# A nanobody against the acidic face of a DUF7662 domain

One glutamate, projecting from a helix among acidic neighbors, marked the center of this site on a DUF7662 domain-containing protein. A nanobody (VHH) was edited against it, each mutant being compared with the template, the best design up to that point. All structures and outcomes here were computed predictions, with no laboratory measurement behind them.

Target: MTNYDALRDYLKAHKQAEFVLSFDQIEEIIDAALPRAAHRASWWETLRSPQEKMPQREACIEAGFIATRQPDGKSVKFKKAPRDRRRPRDDEDLEI

Starting nanobody: EVQLVESGGGLVQPGGSLRLSCAASGSTFEALKQAWYRQAPGKGRELVAGIIVGGGELYADSVKGRFTISRDNAKNTLYLQMNSLRPEDTAVYYCAFRVRDSETGERTWYWGQGTLVTVSS

Folding the sequences together gives this model.
């Protein structure tokens, strides 16, 4: 079982409010290969698929970050969300 | 190829400090991960601390606030400063680098031989 708690803890400790990690960097953080599904933007994005409770999304939510898969298909942007707003709910979702 | 040589282990009393060093040689300076792992008798190997290229530092919860990982790029040396040592920190400490092989593109682990740290009265 892949340990995304390491990603959560890494993000909680990260000092920059906005940064990009490559898939290689994320795999080194979690000590595991990312699944093929990680190449899809929807796998990372908490704003688009709230009905799917996935460990990588929970790690980002718990750390207070929004994750956006980058157009290069090989990296993810992490941006610290304001904690008092902007958390999406089911009413914004589309099925993927 | 990468060669890693650890030093700085030894016997220390609880509450004491040690600094481990890992001298790296070969064409490895841009390792994806530079880390310390440890293995206590009868236990599995565990991550202690690491530096992710472009990504900052990782720490195991058990050492957070007590241990500090750092790197001297000029000396190609990775350090682990260990403070407030406890008997539970007794282990063989290994330096490990994860490097992308320039010919195959595959990520490869290189390990040092280990340095023993014993924390005991």
């Amino acid at each position: 079982m892949t340990n995304y708690d390491a990603l959560r803890d890494y993000l909680k400790a990260h000092k920059q409010a906005e940064f990009v990690l490559s898939f290689d960097q994320i795999e080194e953080i979690i000590d595991a290969a990312l699944p093929r599904a990680a190449h899809r933007a929807s796998w990372w994005e908490t704003l688009r698929s709230p009905q799917e409770k996935m460990p990588q999304r929970e790690a980002c939510i718990e750390a207070g970050f929004i994750a956006t898969r980058q157009p290069d298909g090989k990296s993810v942007k992490f941006k610290k969300a304001p904690r008092d707003r902007r958390r999406p709910r089911d009413d914004e979702d589309l099925e993927i | 190829e990468v060669q890693l040589v650890e030093s700085g282990g030894g016997l220390v009393q609880p509450g004491g400090s040690l600094r481990l060093s890992c001298a790296a040689s070969g064409s490895t300076f841009e390792a994806l991960k530079q880390a310390w792992y440890r293995q206590a008798p009868g236990k599995g190997r565990e991550l202690v601390a690491g530096i992710i290229v472009g990504g900052g530092e990782l720490y195991a919860d058990s050492v957070k606030g007590r241990f500090t990982i750092s790197r001297d790029n000029a000396k190609n040396t990775l350090y682990l400063q260990m403070n407030s040592l406890r008997p539970e920190d007794t282990a063989v400490y290994y330096c490990a680098f994860r490097v992308r092989d320039s010919e195959t593109g595959e990520r490869t682990w290189y390990w040092g031989q280990g340095t023993l740290v014993t924390v005991s009265s």

Residues are numbered sequentially along each chain, without an antibody numbering scheme. The central glutamate was target Glu28, flanked by Asp24, Gln25, Glu27 and Ile29. Target Asp31 lay in the following loop, Asp9 and Tyr10 in another helix, and Leu21 in a strand. Every edit below was made in the binder.

## The loops around Glu28

Arg98Tyr replaced a CDR3 arginine that lay against target Glu28 and formed a salt bridge with it. With this edit applied, predicted binding went down. The mutant had no reliable placement on the target, perhaps because a large, rigid ring fitted poorly beside the carboxylate.

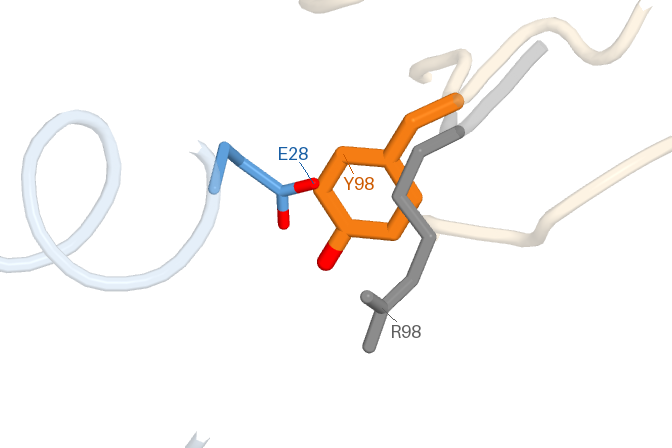
Arg98Tyr laid onto the template's pose near target Glu28, with the old side chain gray, the new one orange and the target blue. Throughout, dashed lines are the polar contacts of just the one model drawn; some don't hold up in repeat predictions, and the text doesn't count them.

Leu32Phe + Ile52Leu + Val53Pro + Arg100Lys spanned all three CDRs. Leu32 had rested on target Glu28, and Ile52 on Gln25, Glu28 and Ile29. The Val53 backbone had hydrogen-bonded to target Gln25, while Arg100 paired with Asp24. Modelled engagement waned, and no dependable complex emerged. Proline restricts the backbone and lacks an amide hydrogen, making it a suspect, though an unproven one.

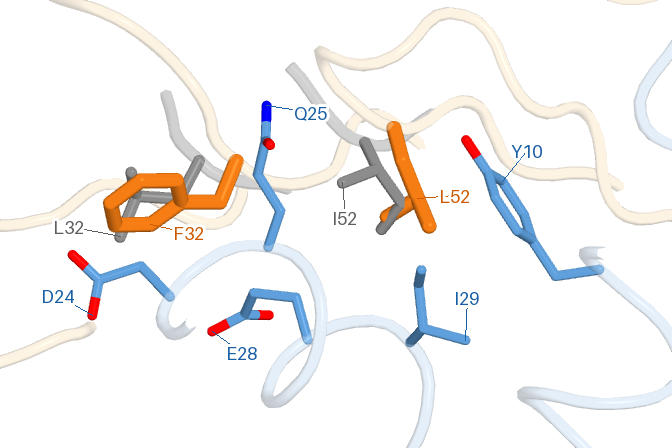
Ile52Leu and Leu32Phe with target Tyr10, Asp24, Gln25, Glu28 and Ile29.

Ile52Lys + Val53Asn + Gly54Thr + Arg100His changed the same CDR2 pair and the partner of target Asp24, along with a glycine that grazed target Gln25. In their presence, predicted binding appeared diminished, and the docking was uncertain. Putting a charge against target Ile29 or weakening the Asp24 pairing could each have contributed.

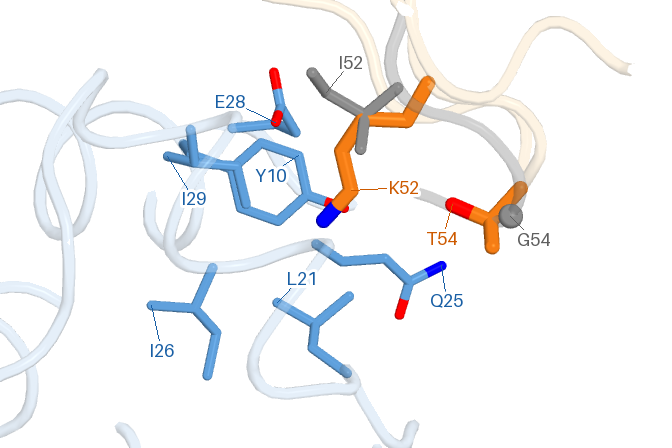
Ile52Lys and Gly54Thr laid onto the template's pose, near target Tyr10, Gln25, Glu28 and Ile29.

Leu32Arg altered only the CDR1 leucine resting on target Glu28. It pushed predicted binding downward and left no trustworthy pose. Positive charge might seem natural here, but binder Lys33, Arg98 and Arg107 already surrounded that glutamate. The leucine's compact nonpolar contact was probably more useful.

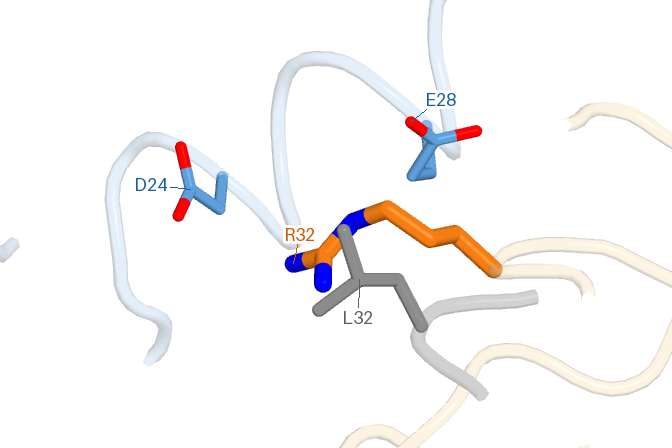
Leu32Arg with target Asp24 and Glu28.

Leu32Val + Gly54Arg + Glu57Val + Arg100Leu changed the residues meeting target Glu28 and Asp24, plus two CDR2 residues that brushed target Gln25 and Tyr10. When these were applied, computed binding fell, with no secure placement. Leucine could not reproduce the Asp24 salt bridge, although crowding at position 54 was also possible.

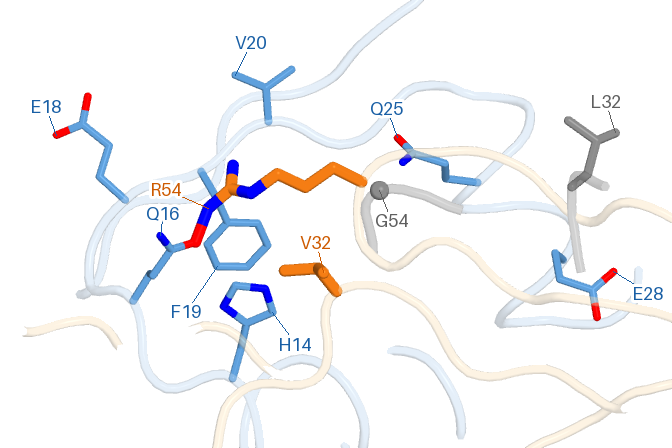
Gly54Arg and Leu32Val with nearby target residues, including His14, Phe19, Gln25 and Glu28.

Lys33Val + Gly54His + Arg98Asn + Trp109Arg included a well-connected CDR1 lysine, which lay along target Glu28, hydrogen-bonded to its backbone and paired with Asp31. Arg98 had also held target Glu28, whereas Gly54 and CDR3 Trp109 only skimmed Gln25 and Asp31, respectively. Predicted engagement weakened, and the complex was poorly defined. Valine could make none of the lysine's polar contacts, a plausible cost that was never tested alone.

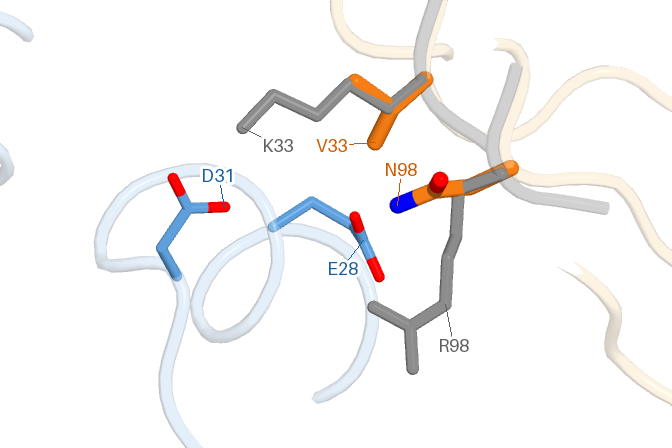
Lys33Val and Arg98Asn laid onto the template's pose, with target Glu28 and Asp31.

## CDR2 and the Tyr10 surface

Leu58Trp + Arg100Asp replaced a CDR2 leucine nestled against target Tyr10 and Ile29, and the arginine paired with target Asp24. In this mutant, modelled binding appeared reduced, and no convincing pose was found. Aspartate would be expected to repel Asp24, and tryptophan may have been too bulky; the two effects were not separated.

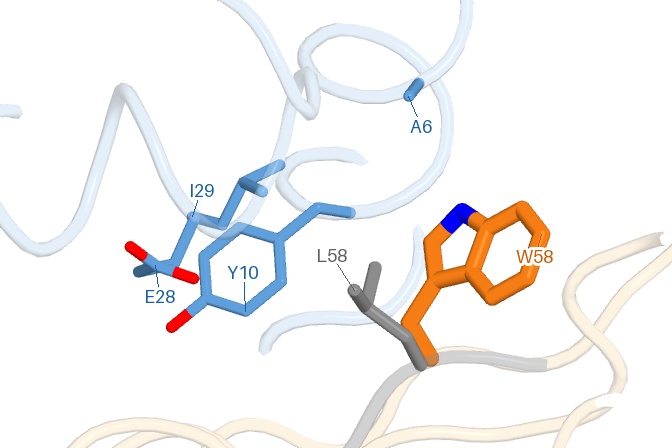
Leu58Trp laid onto the template's pose, with target Ala6, Tyr10, Glu28 and Ile29.

Gly55Ala added a methyl group to a CDR2 residue whose backbone hydrogen-bonded to target Tyr10. It pushed predicted binding sharply upward, and the mutant became the template. Alanine kept the hydrogen bond and gained packing against target Gln25. The methyl probably filled a small gap and may also have steadied the loop.

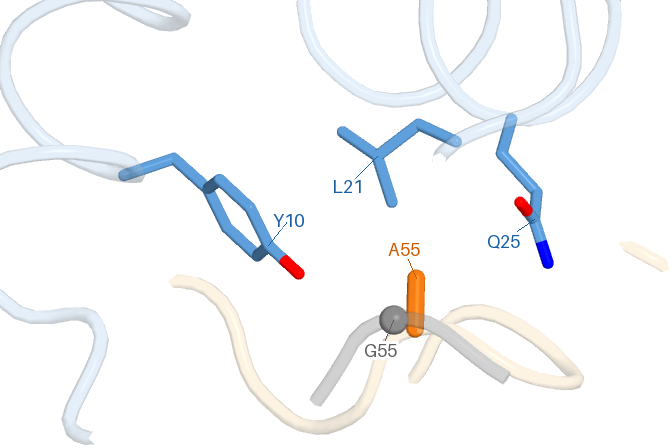
Gly55Ala with target Tyr10, Leu21 and Gln25.

Ile52Phe + Val53Leu + Glu57Tyr + Arg98His altered the isoleucine covering target Gln25, Glu28 and Ile29, the valine bonded to Gln25, the glutamate brushing Tyr10 and the arginine paired with Glu28. With these applied, predicted binding dropped. Phe52 retained target Glu28 and Ile29 but lost Gln25, Leu53 lost the backbone bond, and Tyr57 remained peripheral. His98 hydrogen-bonded to target Glu28, which gained a salt bridge from Lys33. Binder Leu58 shifted from target Ile29 toward Ala6 and Asp9. The pattern suggested that CDR2 had slipped off Gln25.

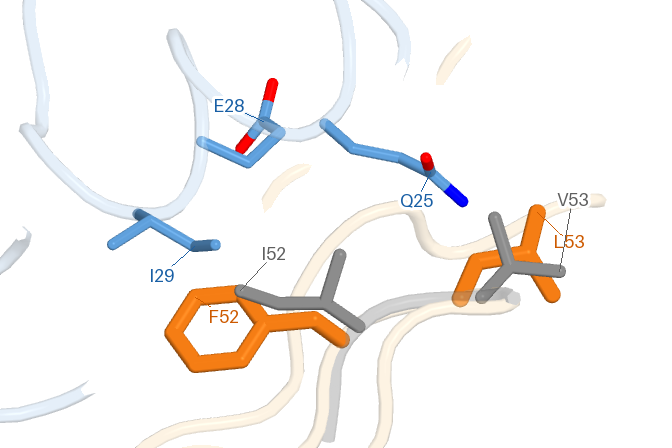
Ile52Phe and Val53Leu with target Gln25, Glu28 and Ile29.

Leu58Ile + Arg107Lys made two conservative exchanges. In the template, Leu58 lay on target Ile29, and CDR3 Arg107 formed salt bridges with target Asp24, Glu27 and Glu28. Modelled engagement intensified, and both edits were carried forward. Ile58 settled against target Tyr10, while Lys107 preserved the arginine's pairings. A better fit on the aromatic ring was plausible, but neither edit could be credited separately.

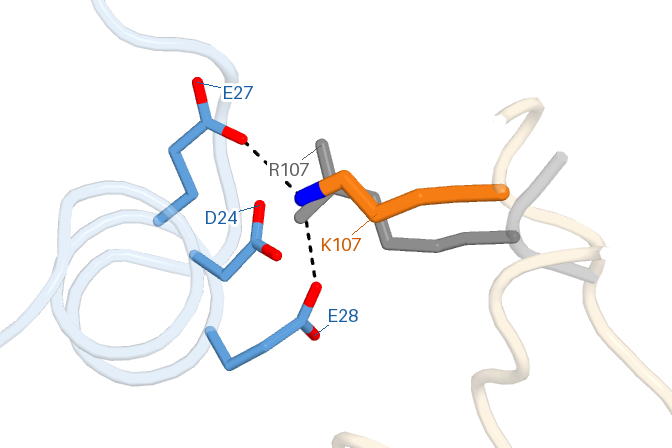
Arg107Lys with target Asp24, Glu27 and Glu28.

## The rim and the CDR2 turn

Phe29Ala + Glu30Gly + Gln34Glu + Trp109Leu changed three CDR1 residues without lasting target contacts, and a tryptophan that skimmed target Glu28 and Asp31. In their presence, predicted binding appeared essentially unaffected, so the template stayed. None of the new residues engaged the target steadily. Binder Arg98 gained a salt bridge to target Asp31 while Lys107 lost its bridge to Glu28, changes that may have offset each other.

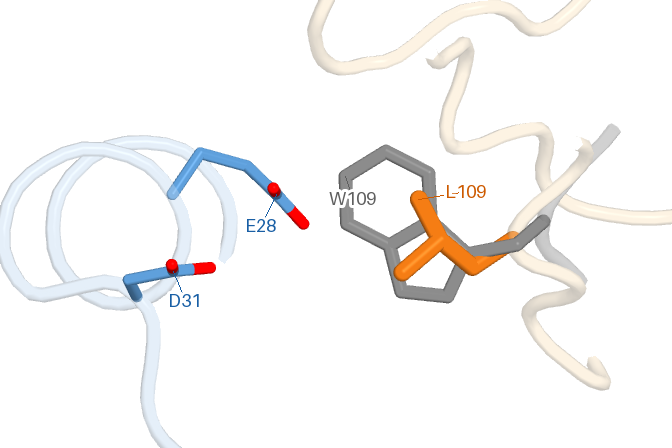
Trp109Leu with target Glu28 and Asp31.

Ile52Gln + Ala55Asp + Arg100Tyr + Trp109Arg replaced both CDR2 residues packed against target Gln25, the partner of target Asp24 and the peripheral tryptophan. Together they drove computed binding steeply downward, leaving no credible pose. Polar groups in snug nonpolar positions, an extra negative charge facing an acidic target and a lost salt bridge were all possible causes.

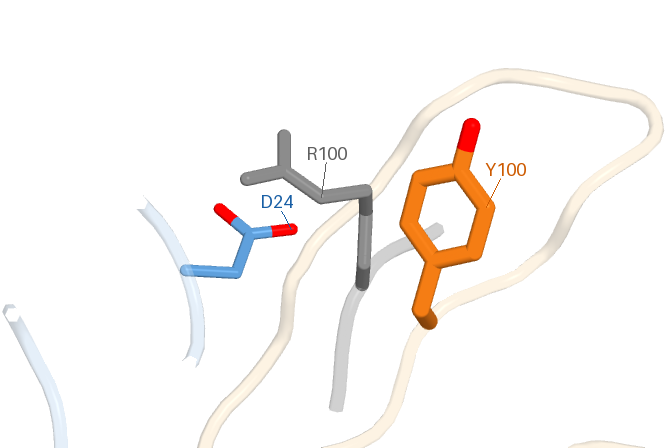
Arg100Tyr laid onto the template's pose, with target Asp24.

Ala31Leu enlarged a CDR1 residue that had no persistent target contact. With it applied, predicted binding stayed about flat, and the edit was set aside. The leucine also stayed clear of the target. Binder Glu30 came near the like-charged target Asp24, at no evident cost.

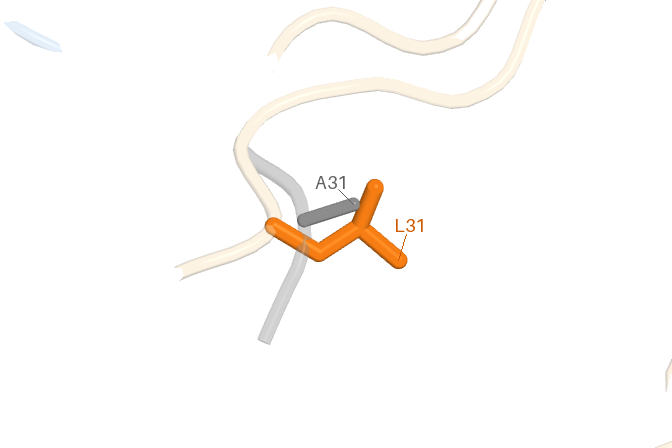
Ala31Leu, with no target residue close enough to draw.

Glu103Asp shortened a CDR3 side chain that made no regular contact with the target. Modelled engagement persisted nearly unchanged, and the template was retained. Aspartate kept the same charge and likewise found no partner, which probably explained the indifference.

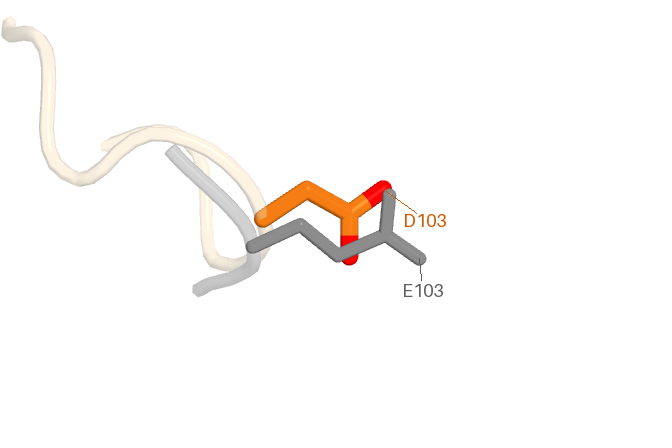
Glu103Asp, with no target residue near enough to show.

Ala55Tyr placed an aromatic ring where alanine touched target Gln25 and bonded through its backbone to Tyr10. In its presence, predicted binding appeared greatly diminished, with no reliable docking. The space that accepted a methyl group was probably too small for a ring.

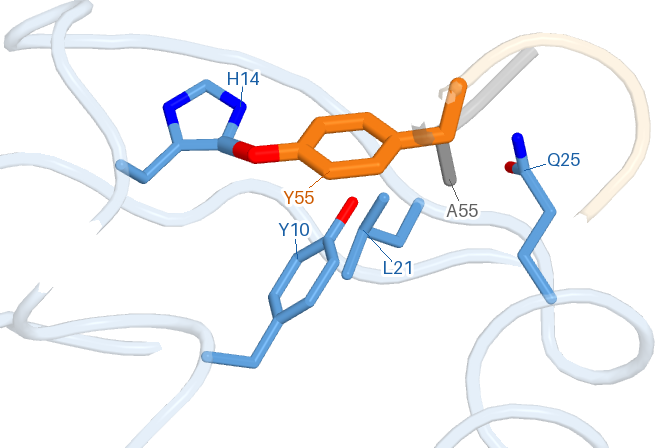
Ala55Tyr with target Tyr10, His14, Leu21 and Gln25.

Glu30Gly + Ala31Leu + Arg98His + Trp109Met combined two noncontacting CDR1 positions with the arginine paired to target Glu28 and the tryptophan grazing Glu28 and Asp31. The set moved predicted binding upward and was kept. His98 still lay against target Glu28, with a hydrogen bond replacing the salt bridge, and the other new residues made no steady contact. These contacts did not explain the gain. Arg98His had also appeared in a less favored mutant, so its value may have depended on context.

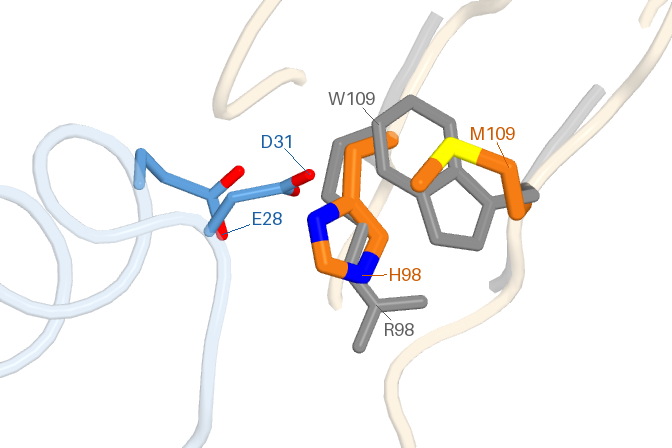
Arg98His and Trp109Met with target Glu28 and Asp31.

## The whole interface

The best design carried Glu30Gly + Ala31Leu + Gly55Ala + Leu58Ile + Arg98His + Arg107Lys + Trp109Met. Its interface was modelled with confidence, and its predicted binding far exceeded that of the start.

Final nanobody: EVQLVESGGGLVQPGGSLRLSCAASGSTFGLLKQAWYRQAPGKGRELVAGIIVGAGEIYADSVKGRFTISRDNAKNTLYLQMNSLRPEDTAVYYCAFHVRDSETGEKTMYWGQGTLVTVSS

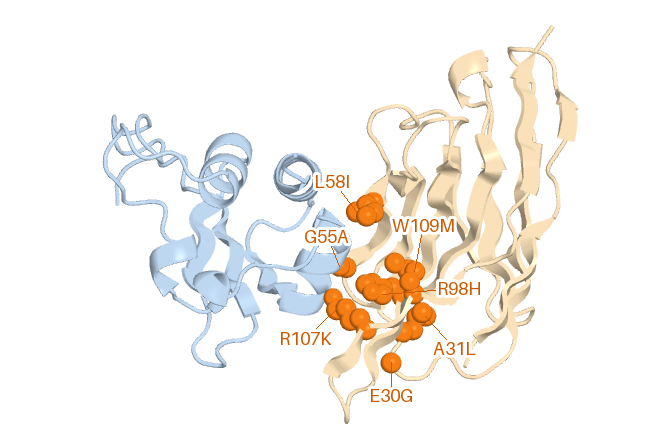
The final complex, with the target pale blue, the binder pale orange and side chains that differ from the start as orange spheres.

Against the target's acidic patch, the predictions favored a mixture of charge and packing. Binder Lys33 paired with target Glu28 and Asp31, Arg100 with Asp24, and Lys107 with Glu27 and Glu28. Framework Tyr37 hydrogen-bonded to target Asp31. Position 98 accommodated a polar partner for Glu28, either arginine or histidine, while position 32 favored leucine.

On the surface formed by target Tyr10, Gln25 and Ile29, the predictions favored modest aliphatic side chains: isoleucine at binder positions 52 and 58 and, most clearly, alanine at 55. These accompanied backbone hydrogen bonds from residues 53 and 54 to target Gln25, and from 55 to Tyr10. Binder positions 29, 30, 31, 34, 103 and 109 appeared more tolerant.

The edits to avoid, by these predictions, were tyrosine at 55 or 98 and arginine at 32. Every mutant that replaced Lys33, Ile52, Val53, Gly54 or Arg100 was also disfavored, although those edits always came with others.